Substitutions in a minibinder against a bacterial four helix bundle protein

A phenylalanine was the only aromatic residue in the largely helical site on the target, a bacterial four helix bundle protein. Aliphatic, polar and basic side chains lay around it.

Target sequence: MEKSSSCGFEGLVVWQKAHQFVLDVYKKTKLYPKEELFGLTSQYRRAAVSIAANIAEGYGKKGLNDKLRFYNISEGSINECRYYIILSRDLEYVNVADSESLYTELTTVQKLLFSYSQTIKRNSLSPNPQLQTPNSQLQTPNS

Starting binder, 63 residues: MSKEAKIRILQSMIEQLEEHIKQDEKMLAAGEGDPEQVRESIAVNKEVVEDIKTEIEEIKRAQ

This is the structural model for those sequences.
């Protein structure tokens, strides 16, 4: 789905990349052994979904502290997924090339979440609102 | 999703990140904000733009 100009969390590059990671996790874990369905498969998918879902929820919050709380949850879920990528590789559920691709994909999400969080902090800590251009930071999803 | 559609989405991400970089560069030139935080945001976003460009080239090379 094409995002046009200003719509909600769907316009955030960090969310778009997190969502793509979620889809790739579902695609890969579909091939996991059936005995993992309620084990690693379930845990990995939950952690991946948590990344994108908490970015979306934080976007909807008005206060800085509330936003950062949700982005911090996303960060924790990113670290959880890094472990599941390593574990999946070492259990030979995912080959090395695909594991490296997922790890790189997740690193991009982490970089974007860092940049976006810094933008949110910076916007809230500017003590001079008359000199601020609030629409550029709060309306545009790019960092 | 087709290769062309994937590339178009990735190009849109680059455009959005490049716009944010331009806004941050204006902020530095105007002396607004914490300059070290703004420089760090620029550096991170530039790095991601290069990562996305690489991803586009890999998609094109795949067929």
């Amino acid at each position: 789905m094409e995002k046009s100009s200003s719509c909600g969390f769907e316009g955030l590059v960090v969310w778009q990349k997190a969502h793509q990671f979620v889809l790739d996790v579902y695609k890969k874990t579909k091939l996991y052994p059936k005995e993992e369905l309620f084990g690693l498969t379930s845990q990995y998918r939950r952690a991946a979904v948590s990344i994108a879902a908490n970015i979306a929820e934080g976007y909807g919050k008005k206060g800085l502290n509330d936003k950062l709380r949700f982005y911090n949850i996303s960060e924790g879920s990113i670290n959880e997924c890094r472990y599941y990528i390593i574990l999946s590789r070492d259990l030979e559920y995912v080959n090395v090339a695909d594991s490296e691709s997922l790890y790189t994909e997740l690193t991009t999400v982490q970089k974007l979440l860092f940049s976006y969080s810094q933008t949110i902090k910076r916007n809230s800590l500017s003590p001079n609102p008359q000199l601020q251009t609030p629409n550029s930071q709060l309306q545009t999803p790019n960092s | 999703m087709s290769k062309e559609a994937k590339i178009r989405i990735l190009q849109s991400m680059i455009e959005q990140l490049e716009e944010h970089i331009k806004q941050d560069e204006k902020m530095l030139a105007a002396g607004e904000g914490d300059p070290e935080q703004v420089r760090e945001s620029i550096a991170v976003n530039k790095e991601v733009v290069e990562d996305i460009k690489t991803e586009i080239e890999e998609i094109k090379r795949a067929q």

All structures and outcomes here were computed, and remain plausible predictions that no measurement has checked. Each step made substitutions in the working design, the best binder up to that point.

1. The first step changed Q to N at position 16 and H to D at position 20, in the binder's first helix. Q16 had rested on target V13; H20 had no steady partner. The pair yielded a binder predicted to grip less firmly than the start. It could not be placed reliably, so contacts offered no explanation, and both substitutions were dropped.

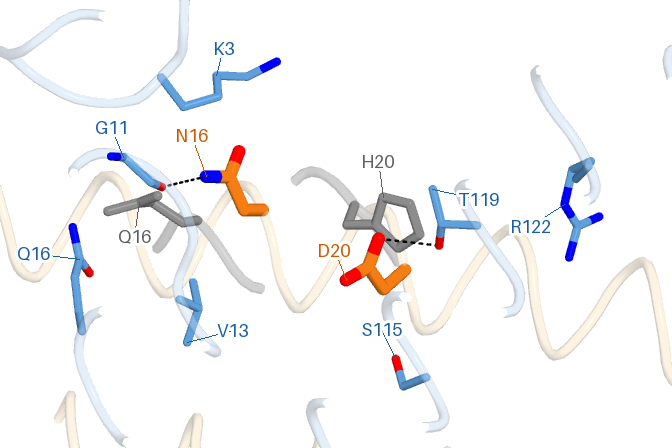
Q to N at position 16 and H to D at position 20 near target V13 and R122, with old side chains gray, new ones orange and target residues blue. Each close-up shows one of several predicted models, with close polar atoms joined by dashes; some don't hold up in repeat predictions, and the text doesn't count them.

2. E went to Y at position 15, which lacked steady contacts, and V to Q at position 38, which met target R122 from the second helix. With these, the binder was expected to bind about as before, and neither was kept. The pose shifted, Y15 found no partner, and Q38 only grazed the arginine.

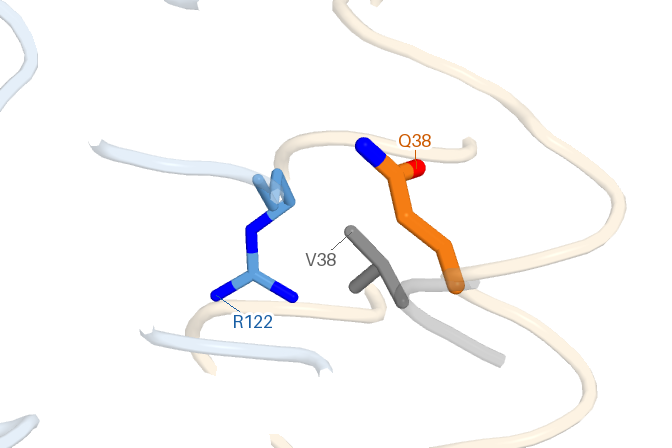
V to Q at position 38, beside target R122.

3. L became Q at position 17, and N became Y at position 45. L17 had nestled against target V13 and L112, while N45 hydrogen-bonded to target S115. In the model, this binder stuck far worse than the working design. No credible pose emerged; polarity in a greasy patch, a ring displacing a hydrogen bond, or both may have been responsible.

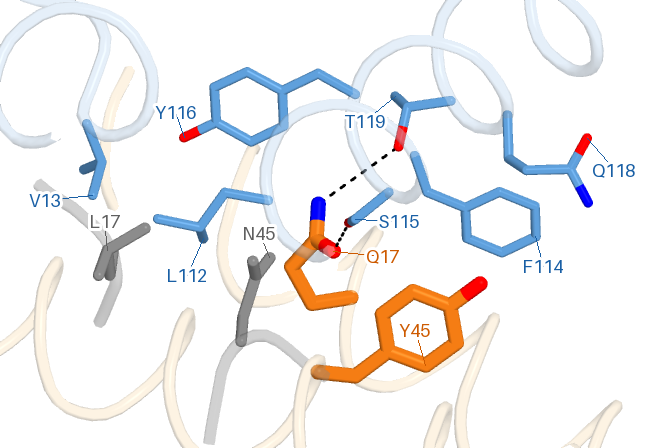
L to Q at position 17 and N to Y at position 45, near target V13, L112 and S115.

4. E changed to R at position 40, which lay against target F114. Upon substitution, the complex was predicted to form about as readily, and E40 stayed. In a shifted pose, R40 still met the ring and binder V48 reached target T108. The ring apparently accepted a long side chain of either charge.

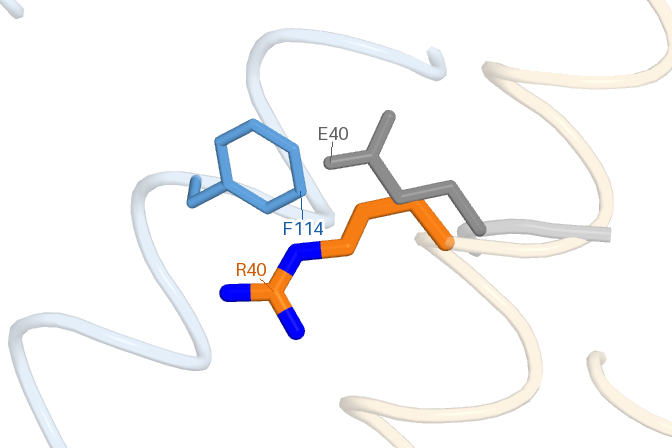
E to R at position 40, beside target F114.

5. L went to F at position 17, the contact with target V13 and L112. The mutant's computed binding was greatly diminished, and L17 stayed. Its placement was uncertain, but since phenylalanine is also hydrophobic, size or shape was the likely problem.

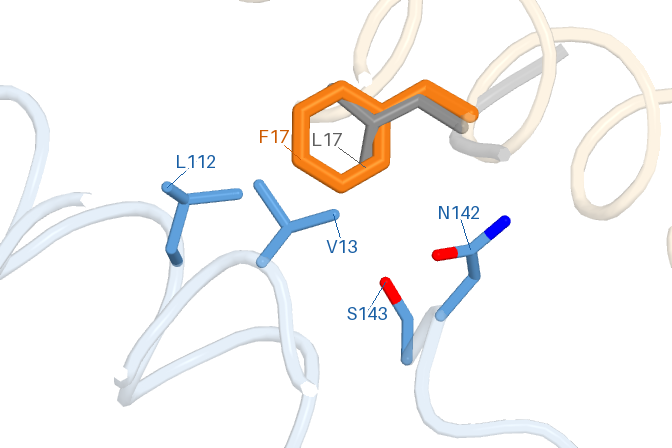
L to F at position 17, overlaid on the earlier pose near target V13 and L112.

6. V changed to I at position 44, which sat against target K111 and F114. On a quick pass, the prediction seemed binding-neutral, and V44 stayed. I44 kept both partners. As the pose shifted, binder E19 met target P134, but L17 lost target L112, and V48 and D51 lost target K111, perhaps offsetting any gain.

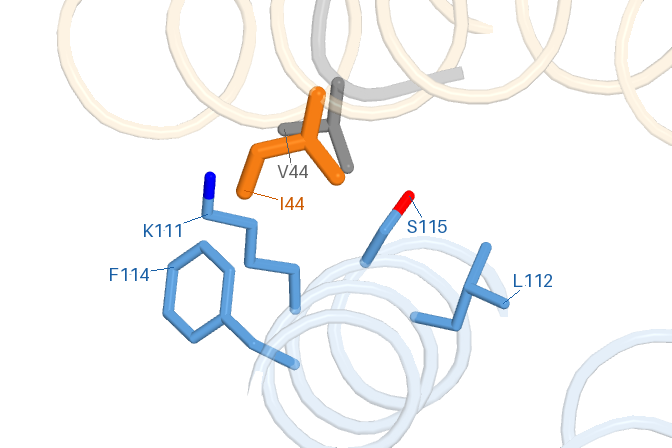
V to I at position 44, near target K111 and F114.

7. Q went to Y at position 16, against target V13, and E to Q at position 47, which lay along target K111 in a salt bridge. This yielded a binder predicted to grip far less firmly, and it was dropped. No dependable pose was found. Losing the charge pair was one possible cause, inseparable here from the added ring.

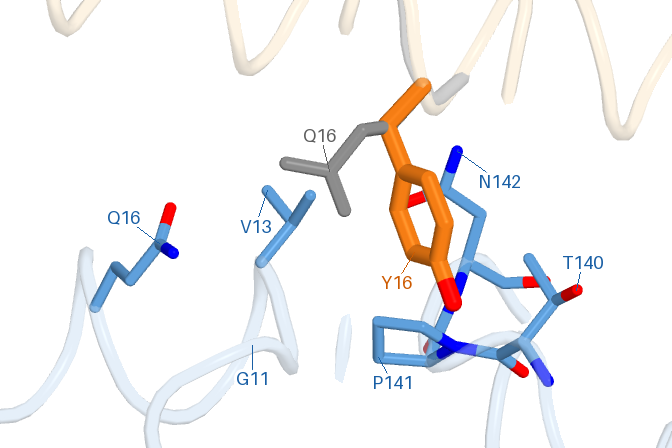
Q to Y at position 16, overlaid on the earlier pose near target G11, V13 and Q16.

8. I became Q at position 52, and E became D at position 55. Both had engaged target K17, by packing and a salt bridge respectively. With these, the binder was expected to bind far less avidly, and neither was kept. The pose was unresolved; lost hydrophobic surface or the acid's shorter reach could have mattered.

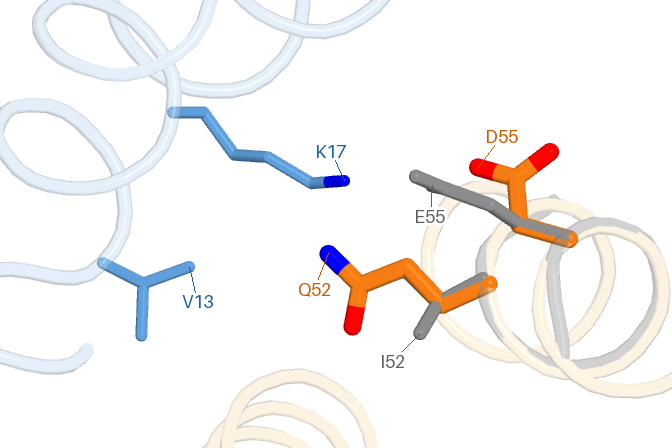
I to Q at position 52 and E to D at position 55, overlaid on the earlier pose near target V13 and K17.

9. E changed to H at position 15, without a steady partner, and Q to W at position 16, on target V13. The modelled binder stuck about as well as the working design, which stood. The pose moved, neither new residue held a contact, and binder I52 lost target K17. Packing from position 16 thus seemed dispensable here.

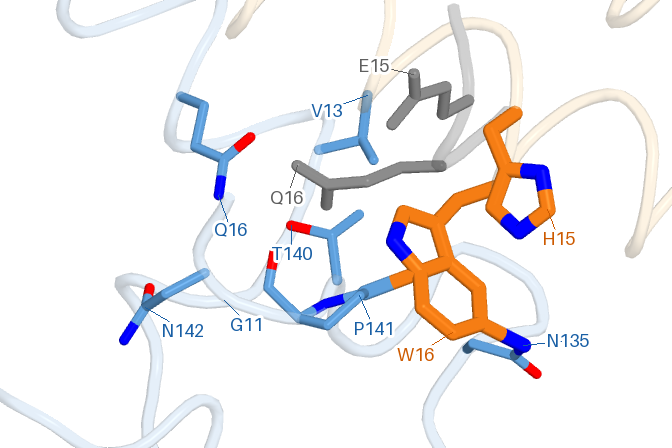
E to H at position 15 and Q to W at position 16, near target G11, V13 and Q16.

10. This step combined E to M at position 47, I to R at position 52 and E to D at position 55. E47 had paired with target K111, and the others had engaged target K17. The complex was predicted to form far less readily, and all were dropped. Its geometry was uncertain, but removing an acid and adding a base near lysines plausibly hurt.

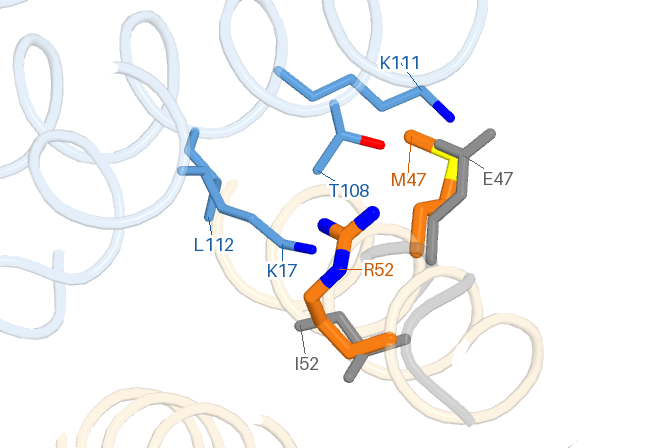
E to M at position 47 and I to R at position 52, overlaid on the earlier pose near target K17 and K111.

11. V went to F at position 44, and E to Y at position 47. Both had touched target K111, and V44 also target F114. The mutant's computed binding was sharply diminished, and it was set aside. It lacked a trustworthy pose; crowding by the rings or loss of the salt bridge might explain the result.

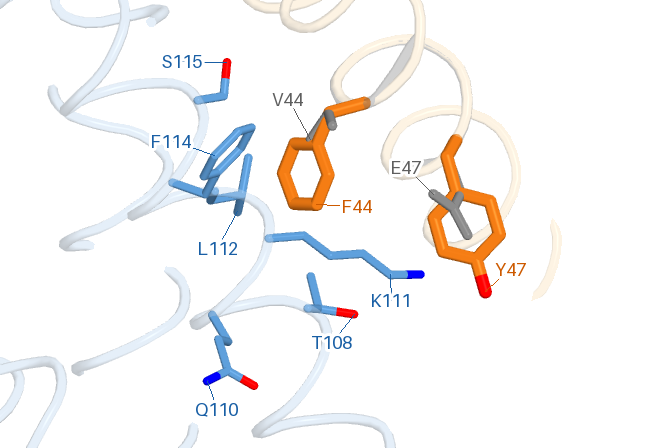
V to F at position 44 and E to Y at position 47, overlaid on the earlier pose near target K111 and F114.

12. I changed to Q at position 9, and H to D at position 20; neither had held a steady contact. The pair seemed to help predicted binding and entered the working design. In a shifted pose, Q9 brushed target Q16, and D20 brushed target P134, N135 and S136. Such faint contacts explained little, though D20 evidently was not always harmful, despite step 1.

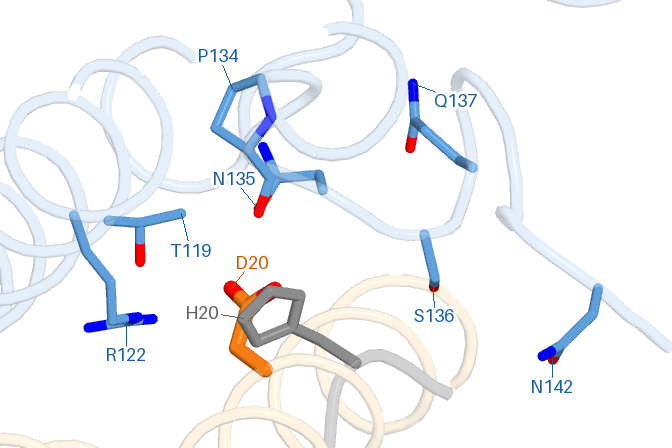
H to D at position 20, near target R122, P134, N135 and S136.

13. This step took E to H at position 19, E to R at position 40 and V to I at position 44. E19 had no steady partner, E40 met target F114, and V44 met target K111 and F114. The resulting binder was predicted to grip more firmly and became the working design. The pose shifted: H19 grazed target T133, R40 kept its partner, and I44 added target S115. Binder D20 formed a salt bridge with target R122, Q23 leaned on that arginine, and Q37 reached target F114, while M13, L17 and V48 lost some packing. R40 and I44 had each been neutral alone, suggesting a role for H19, the combination or the new background.

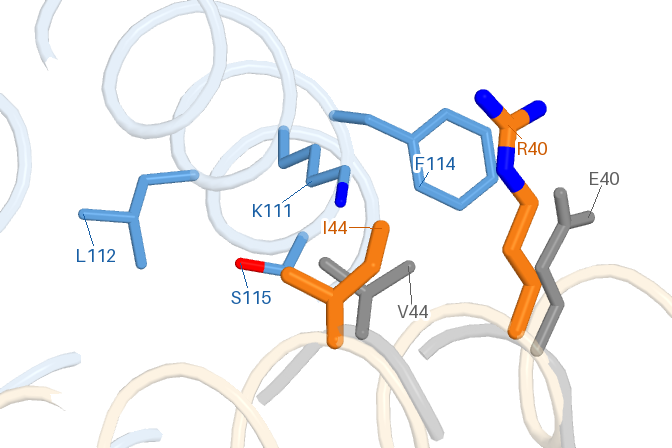
E to R at position 40 and V to I at position 44, near target K111, F114 and S115.

14. Q went to L at position 16, H to E at position 19 and D to L at position 20. Respectively, they had rested on target V13, skimmed target T133 and paired with target R122. With these, the binder was expected to bind far less avidly, and none was kept. No reliable pose resulted; the lost salt bridge was a reasonable but unisolated suspect.

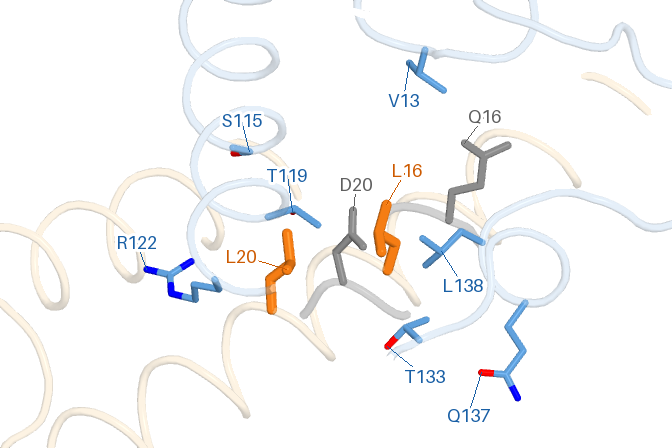
Q to L at position 16 and D to L at position 20, near target V13, T119 and R122.

15. Q changed to N at position 16, L to Y at position 17 and Q to I at position 37. The first two had touched target V13, the third target F114. The modelled binder stuck far worse than the working design and was dropped. N16 had no steady partner, Y17 only skimmed target L112 and S115, and I37 grazed target Q118. The shifted pose gained contacts at target K111 but lost packing at target Q16, S115 and R122. As in step 5, a ring at position 17 may have fitted poorly.

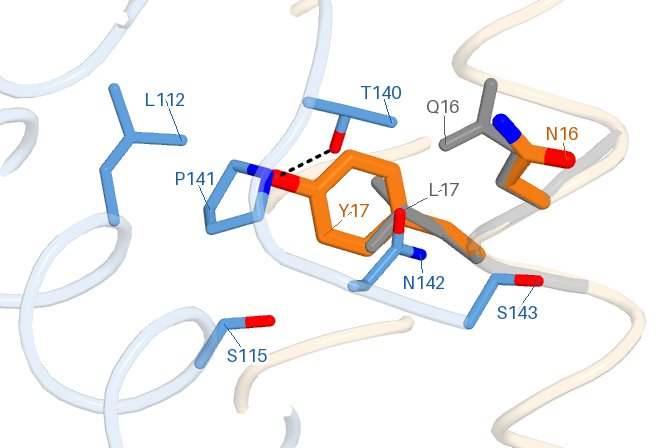
Q to N at position 16 and L to Y at position 17 near target L112 and S115, with the old binder overlaid on the new pose.

16. D went to N at position 24, which had formed a salt bridge with target R122. The complex was predicted to form more readily, and N24 joined the working design. It hydrogen-bonded to the same arginine, while binder S41 gained a hydrogen bond to target S115 and I52 lost target K17. With D20 already supplying a countercharge, a neutral amide perhaps suited better than a second acid.

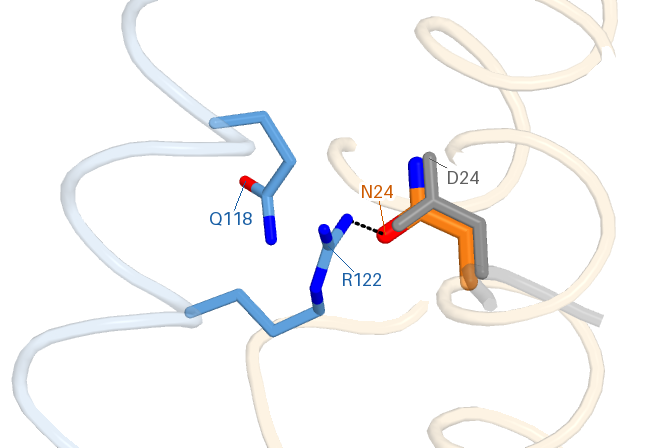
D to N at position 24, near target Q118 and R122.

17. S changed to N at position 12, which had no steady target contact. The mutant's computed binding was roughly preserved, and S12 stayed. N12 found no partner either, probably because it lay outside the interface.

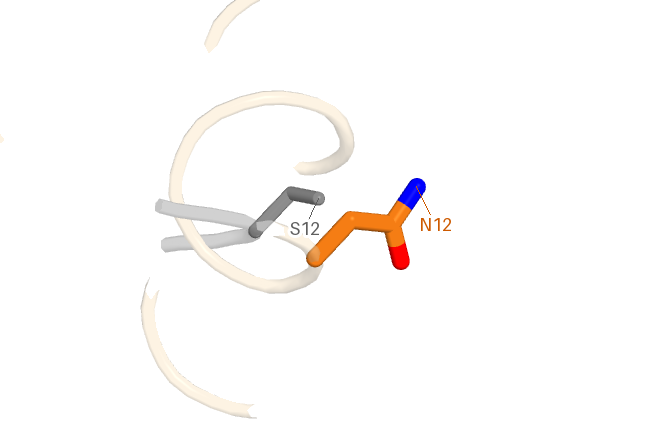
S to N at position 12, with no target residue near enough to draw.

18. R went to D at position 40, which lay against target F114. This seemed to hurt predicted binding badly, and R40 stayed. D40 scarcely reached the ring. The pose shifted, restoring binder I52 to target K17 but parting D20 and Q23 from target R122, and Q37 from target F114. Since glutamate had served here earlier, short reach was a likelier cause than charge alone.

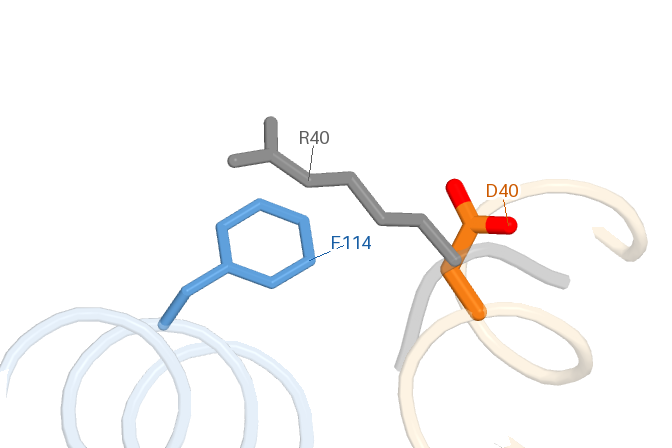
R to D at position 40, beside target F114.

The best design came from step 16 and was predicted to bind far better than the start, with a confidently modelled interface. It carried the new residues Q9, H19, D20, N24, R40 and I44.

Final binder: MSKEAKIRQLQSMIEQLEHDIKQNEKMLAAGEGDPEQVRRSIAINKEVVEDIKTEIEEIKRAQ

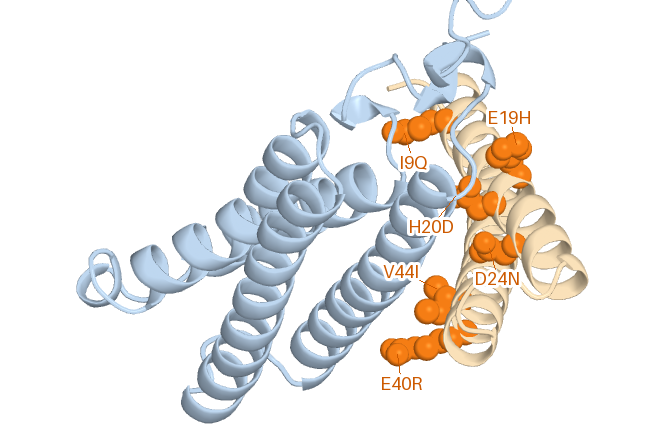
The whole final complex, with the target pale blue, the binder pale orange and side chains differing from the start as orange spheres.

On the binder's first helix, the predictions favored an acid at position 20 and a neutral amide at 24 facing target R122, with Q23 and M27 packed around it and D20 also hydrogen-bonding to target T119. Hydrophobic M13 and L17 covered target V13, while glutamines at 9 and 16 hydrogen-bonded to target Q16 and the backbone of target G11.

On the second helix, they favored a long side chain at position 40 and a branched aliphatic one at 44, joining Q37 around target F114. Small polar S41 and N45 hydrogen-bonded to target S115, acidic E47 paired with target K111, and V48 met target L112.

The predictions most clearly disfavored phenylalanine at binder position 17 and aspartate at 40. On evidence from combined substitutions only, they also argued against polar residues at 17 or 52, rings at 44 or 45, a shorter acid at 55, and removing the acid at 20 or 47.